The target is TsaE from Bacteroidota, a protein involved in making the tRNA modification threonylcarbamoyladenosine.

Target sequence: MDYSIEYDLDDIGELASTLVQKADSKVLLFYGEMGVGKTTLIKSMVKSMGGHVSATSPTFSLVNEYPVKDDLVYHFDFYRINDPLEALDIGFEDYLGSGHWIFIEWPDIIEVLLPDEVVKIFLNQGKNRSRALDLELVNSN

The starting binder, a 68-residue minibinder: MPISPAEARRIMRAAVAAFDADGGPEAFSEVRATFRFLHRRFKGNPEVRQWLLDQLEGAYRRLKRRRR

The site combines nonpolar target residues (P84, L85, L88, V112, L113, L114, P115) with acidic ones (D83, D89, E93, E111, D116), and the binder meets it with its second and third helices. All structures here are computed, and the effect of each swap is inferred from those predictions rather than measured. Each candidate is built from and compared with the template, the best design so far.

After H to Q at position 39, how well does this binder bind? Probably far less well than before, the prediction says. In the binder's second helix, H39 rests against target L88 and E93 and hydrogen-bonds to E93. Glutamine can also form hydrogen bonds but lacks the flat ring, and this candidate finds no reliable placement on the target.

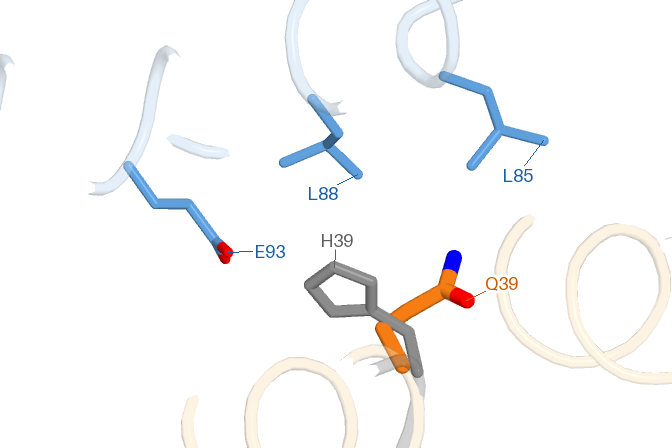
H to Q at position 39, overlaid on the template's pose near target L85, L88 and E93, with the old side chain gray, the new one orange and target residues blue. The close-ups each come from a single predicted structure, whose polar contacts are dashed; some don't hold up in repeat predictions, and the text doesn't count them.

Does R to Y at position 40 weaken predicted binding? Yes, severely. R40, next along the helix, forms a salt bridge with target E93. Tyrosine puts a stiff, uncharged ring beside that acid, which may explain why the model can no longer place the binder with confidence.

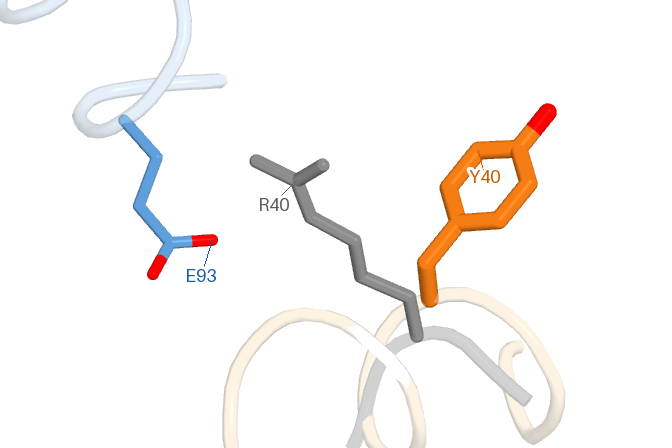
R to Y at position 40, with target E93.

What's the verdict on R to Y at position 32 together with Q to W at position 50? Very unfavourable, with much weaker binding expected. R32, in the second helix, lies against target L113 and hydrogen-bonds to the L114 backbone, while Q50, in the third, only grazes target D83 and L85. No dependable complex emerges with the aromatic replacements, and the blame cannot be divided between them.

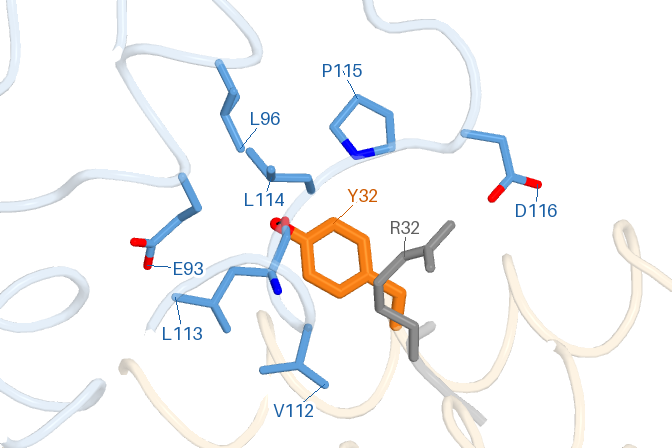
R to Y at position 32, with target E93, L96 and V112 through D116.

Is modelled binding enhanced by R to A at position 49? No, it is greatly diminished. R49 reaches from the third helix to pair with target D89. Alanine has neither the length nor the charge to do so, and the binder's position becomes uncertain, suggesting that this salt bridge is an anchor.

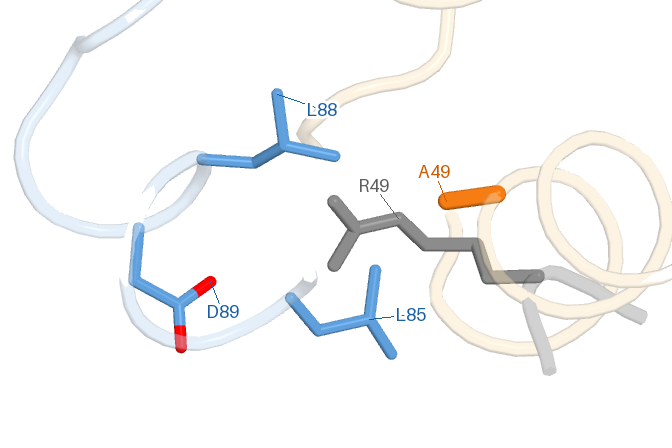
R to A at position 49, with target L85, L88 and D89.

Does Y to N at position 60 cost us anything? Yes, predicted binding falls. Farther along the third helix, Y60 covers target E111 and V112. The smaller asparagine keeps V112 but loses E111, so the ring's broad surface appears useful.

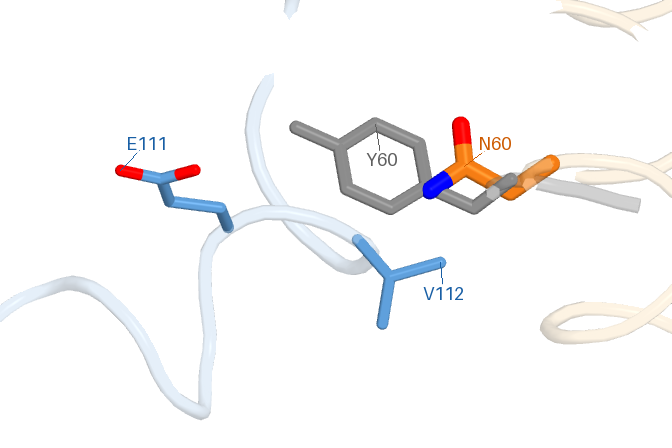
Y to N at position 60, with target E111 and V112.

After Y to R at position 60, how does the binder fare? It is expected to bind far less well. Arginine might seem a natural partner for target E111, yet the model finds no convincing arrangement to replace tyrosine's contacts with E111 and V112. Ring shape seems to matter more here than opposite charge.

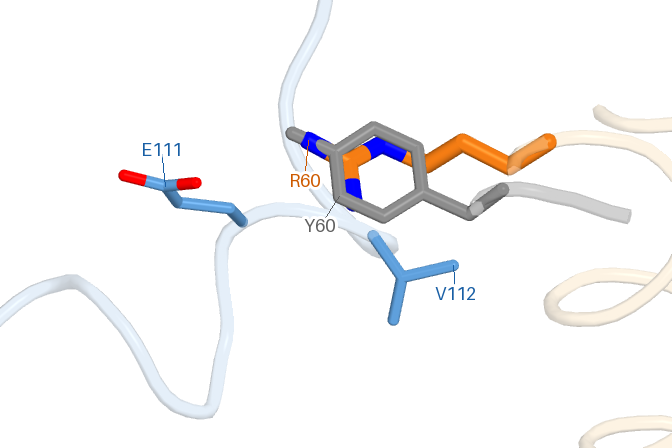
Y to R at position 60, with target E111 and V112.

Does S to L at position 29, combined with R to Y at position 49, weaken binding? Yes, the computed loss is large. S29, in the second helix, only brushes target D116, whereas R49 holds the salt bridge to D89. The candidate has no trustworthy docking. Losing that charge could be enough, as alanine suggests, so leucine's own effect is unknown.

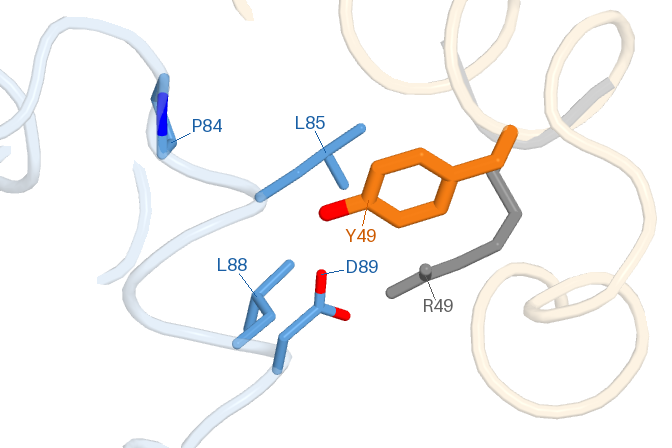
R to Y at position 49, overlaid on the template's pose near target P84, L85, L88 and D89.

What's the verdict on K to R at position 43 plus Q to R at position 50? Favourable: predicted binding improves. Loop position 43 has no lasting target contact with either residue. Where Q50 skimmed the surface, R50 forms a salt bridge with target D83 and lies against L85, using both its charged tip and its long stem. Binder S29 also gains a hydrogen bond to D116. The contacts point to R50, though neither swap is tested alone, and both enter the template.

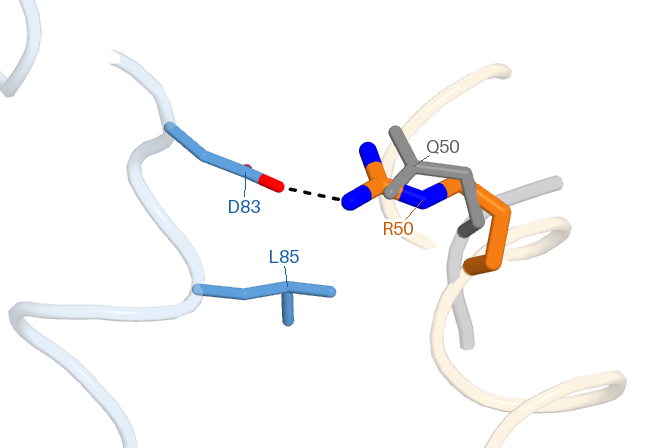
Q to R at position 50, with target D83 and L85.

Is binding enhanced by P to Q at position 25? No, it is essentially unaltered in the prediction. P25, early in the second helix, has no consistent contact, while glutamine touches target D116 and hydrogen-bonds to it. An exposed bond like this may merely replace one to water. The template keeps proline.

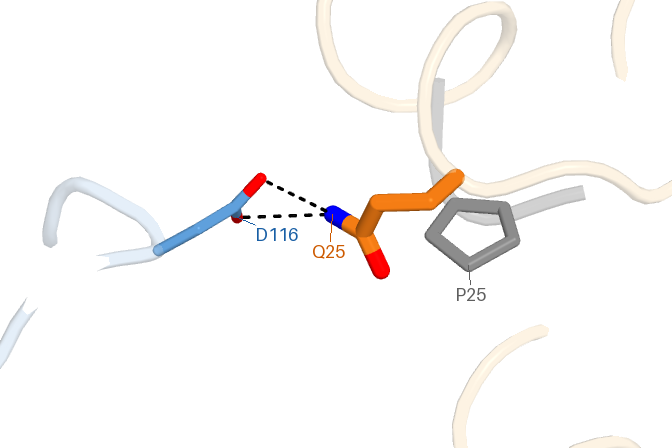
P to Q at position 25, with target D116.

Does R to K at position 40 cost us anything? No, modelled binding holds. In this template R40 pairs with target E93 and D94. Lysine only just reaches E93, while binder Y60 gains a hydrogen bond to E111. Those salt bridges thus look dispensable here, although lysine, unlike tyrosine, preserves charge and flexibility. R40 stays.

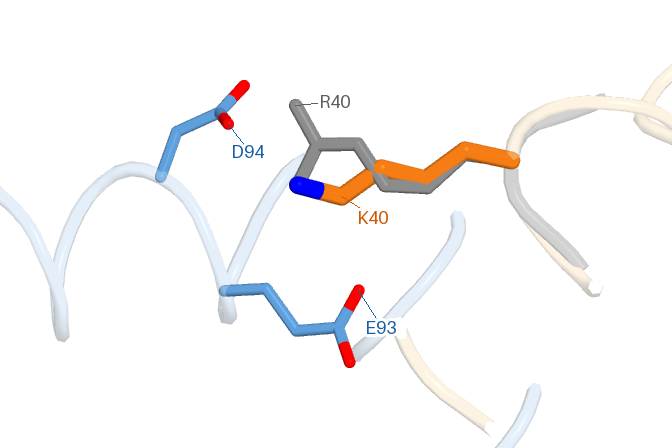
R to K at position 40, with target E93 and D94.

After H to Q at position 39 on the present template, how well does the binder bind? Less well than before, by prediction. Glutamine keeps the hydrogen bond to target E93 but loses histidine's close fit against L88 and E93. The bond alone apparently cannot stand in for the ring.

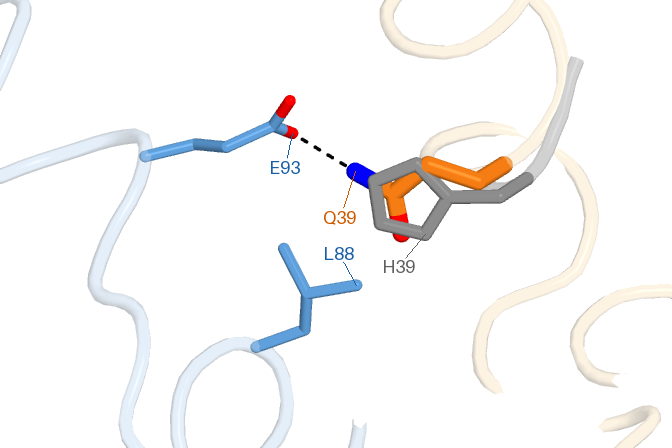
H to Q at position 39, with target L88 and E93.

Does L to M at position 53 weaken binding? No, it is predicted to strengthen it. Both side chains sit against target P84 and L85 from the third helix. Nearby, binder E57 shifts from V112 to P84, and Y60 gains a hydrogen bond to E111. Flexible, unbranched methionine may let the helix settle more comfortably. M53 joins the template.

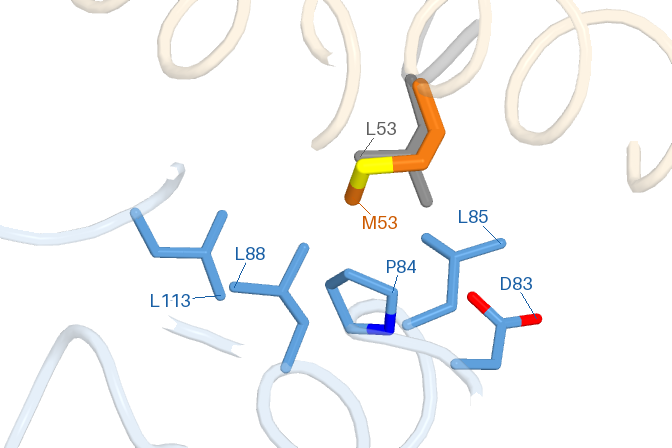
L to M at position 53, with target D83, P84, L85, L88 and L113.

What's the verdict on H to Q at position 39 with M53 in place? Very unfavourable, with much weaker computed binding. Glutamine retains the L88 contact and the hydrogen bond to target E93, but no longer nestles against E93. Binder E57 also loses P84, and Y60 its bond to E111, so the disturbance seems to spread to the third helix.

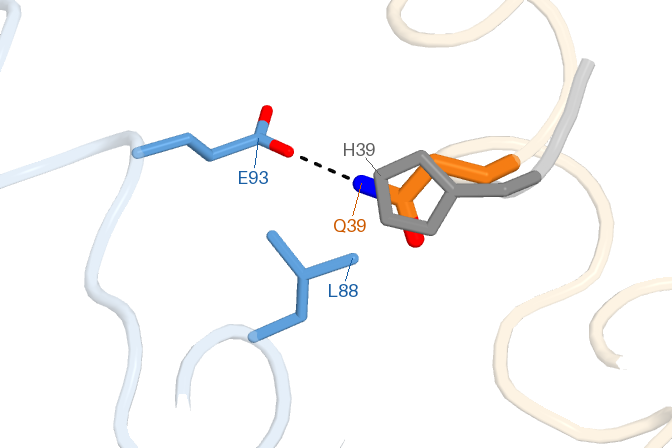
H to Q at position 39, with target L88 and E93.

Is binding enhanced by P to Q at position 25 in this newer template? No, the prediction is about the same. Proline now grazes target D116, and glutamine again adds a hydrogen bond and closer contact. An extra contact at the rim need not bring a gain, and the swap is left behind.

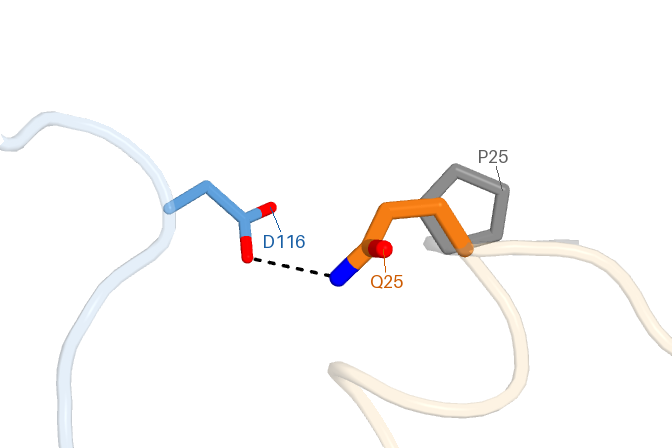
P to Q at position 25, with target D116.

Does H to Q at position 39, paired with Y to F at position 60, cost us anything? Yes, some predicted binding is lost. Q39 keeps L88 and the bond to target E93 but fits less closely against E93. F60 still covers E111 and V112, though it has no hydroxyl to bond with E111. Elsewhere, binder R40 pairs with D94 and E57 touches V112. The drop is smaller than with Q39 alone, hinting that phenylalanine is tolerated.

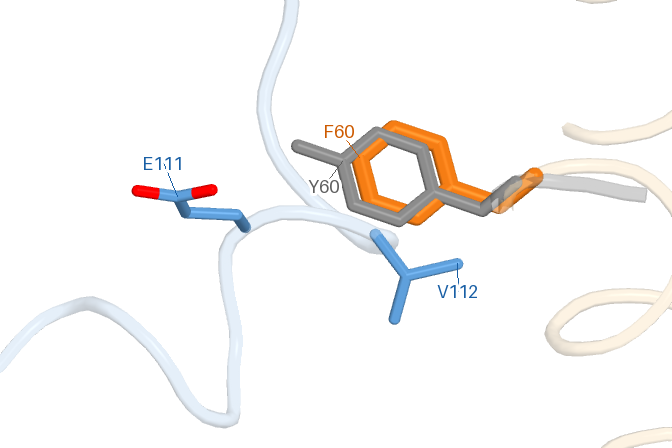
Y to F at position 60, with target E111 and V112.

After R to F at position 36, how well does this binder bind? Probably better than before, according to the model. R36, in the second helix, lies along target E93 and forms a salt bridge with it. Phenylalanine gives up the charge but touches both E93 and L113, while binder H39 loses its snug contact with E93 and keeps the hydrogen bond. Covering nonpolar L113 plausibly outweighs the ion pair. F36 is carried forward.

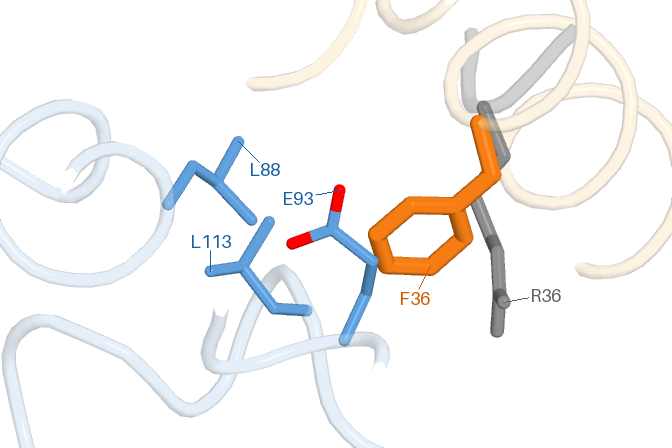
R to F at position 36, with target L88, E93 and L113.

Does R to E at position 32, with R to K at position 49, weaken binding? Yes, drastically in the prediction. R32 now lies against target L113 and L114, bonds to the L114 backbone and pairs with D116, while R49 pairs with D89. One swap reverses a charge and the other shortens a positive side chain. No credible complex results, and the pair cannot show whether lysine alone would serve.

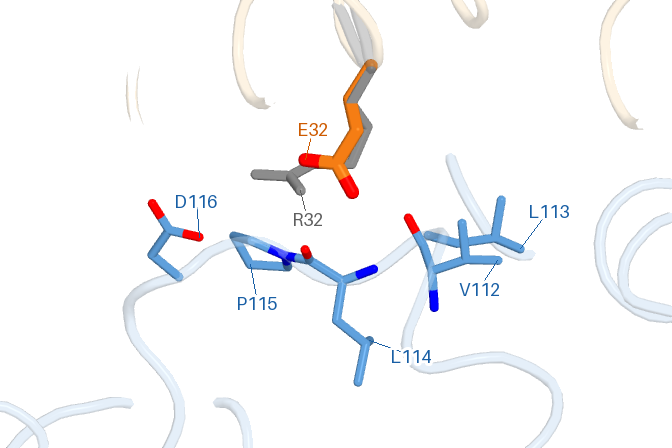
R to E at position 32, overlaid on the template's pose near target V112 through D116.

What's the verdict on H to Q at position 39 with R to K at position 40? Neutral: expected binding is about unchanged. Q39 matches histidine's L88 contact and hydrogen bond to target E93. K40 rests against E93 and pairs with D94, where R40 only brushed E93. Binder R43 gains a bond to the L88 backbone, and Y60 loses contact with E111. Either F36 or K40 may make the histidine ring less necessary. Neither swap is kept.

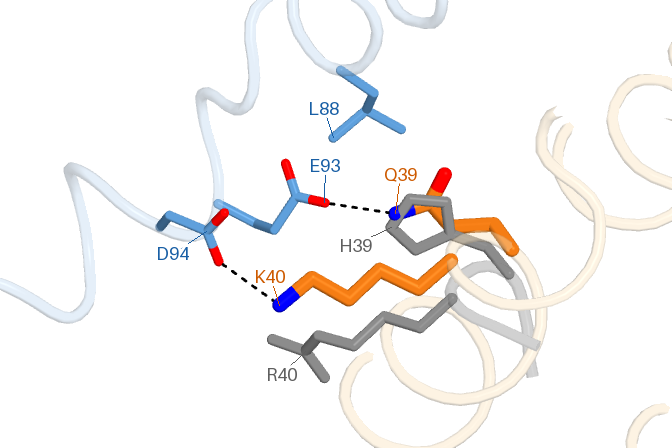
H to Q at position 39 and R to K at position 40, with target L88, E93 and D94.

Is predicted binding enhanced by R to E at position 32 alone? No, it is sharply diminished, and the binder has no well-defined placement. Glutamate cannot donate arginine's hydrogen bond to the target L114 backbone, and it probably repels D116. This swap is enough to account for the earlier loss alongside K49.

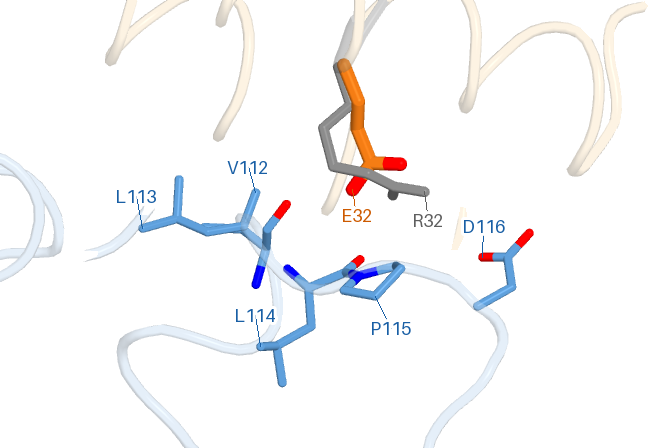
R to E at position 32, overlaid on the template's pose near target V112 through D116.

The best design carries R to F at position 36, K to R at position 43, Q to R at position 50 and L to M at position 53. Its interface is modelled with confidence, and it is predicted to bind far better than the start.

Final sequence: MPISPAEARRIMRAAVAAFDADGGPEAFSEVRATFFFLHRRFRGNPEVRRWLMDQLEGAYRRLKRRRR

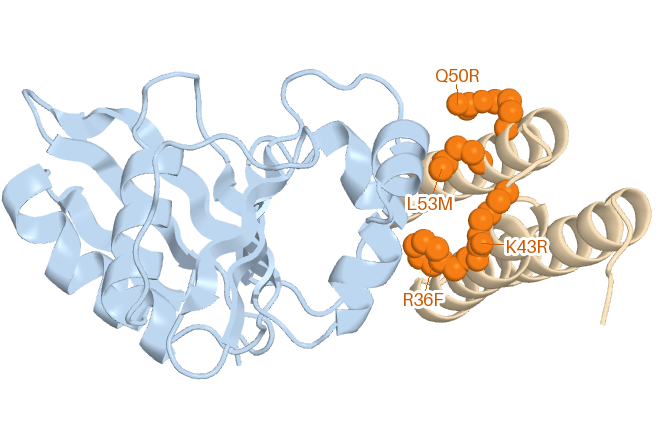
The final complex, with the target pale blue, the binder pale orange and side chains that differ from the start as orange spheres.

For this target, the predictions favor a nonpolar centre bordered by arginines. In the centre, binder F35 meets target L88, F36 reaches L113, M53 covers P84 and L85 with E57 alongside, and L56 meets V112. Position 60 prefers an aromatic ring over E111 and V112. At the border, R32 engages the L114 backbone and D116, R49 pairs with D89, and R50 with D83. Histidine is the safest choice at 39, touching L88 and bonding to E93. Position 40 accepts arginine or lysine, and an added hydrogen bond from position 25 brings no evident benefit.

The predictions argue against an acid at 32, tyrosine at 40, loss of the positive charge at 49, and asparagine or arginine at 60. Acidic as this site is, positive charge is not favored everywhere: at binder positions 36 and 60, where nonpolar target surface lies beside the acid, a ring does better than arginine.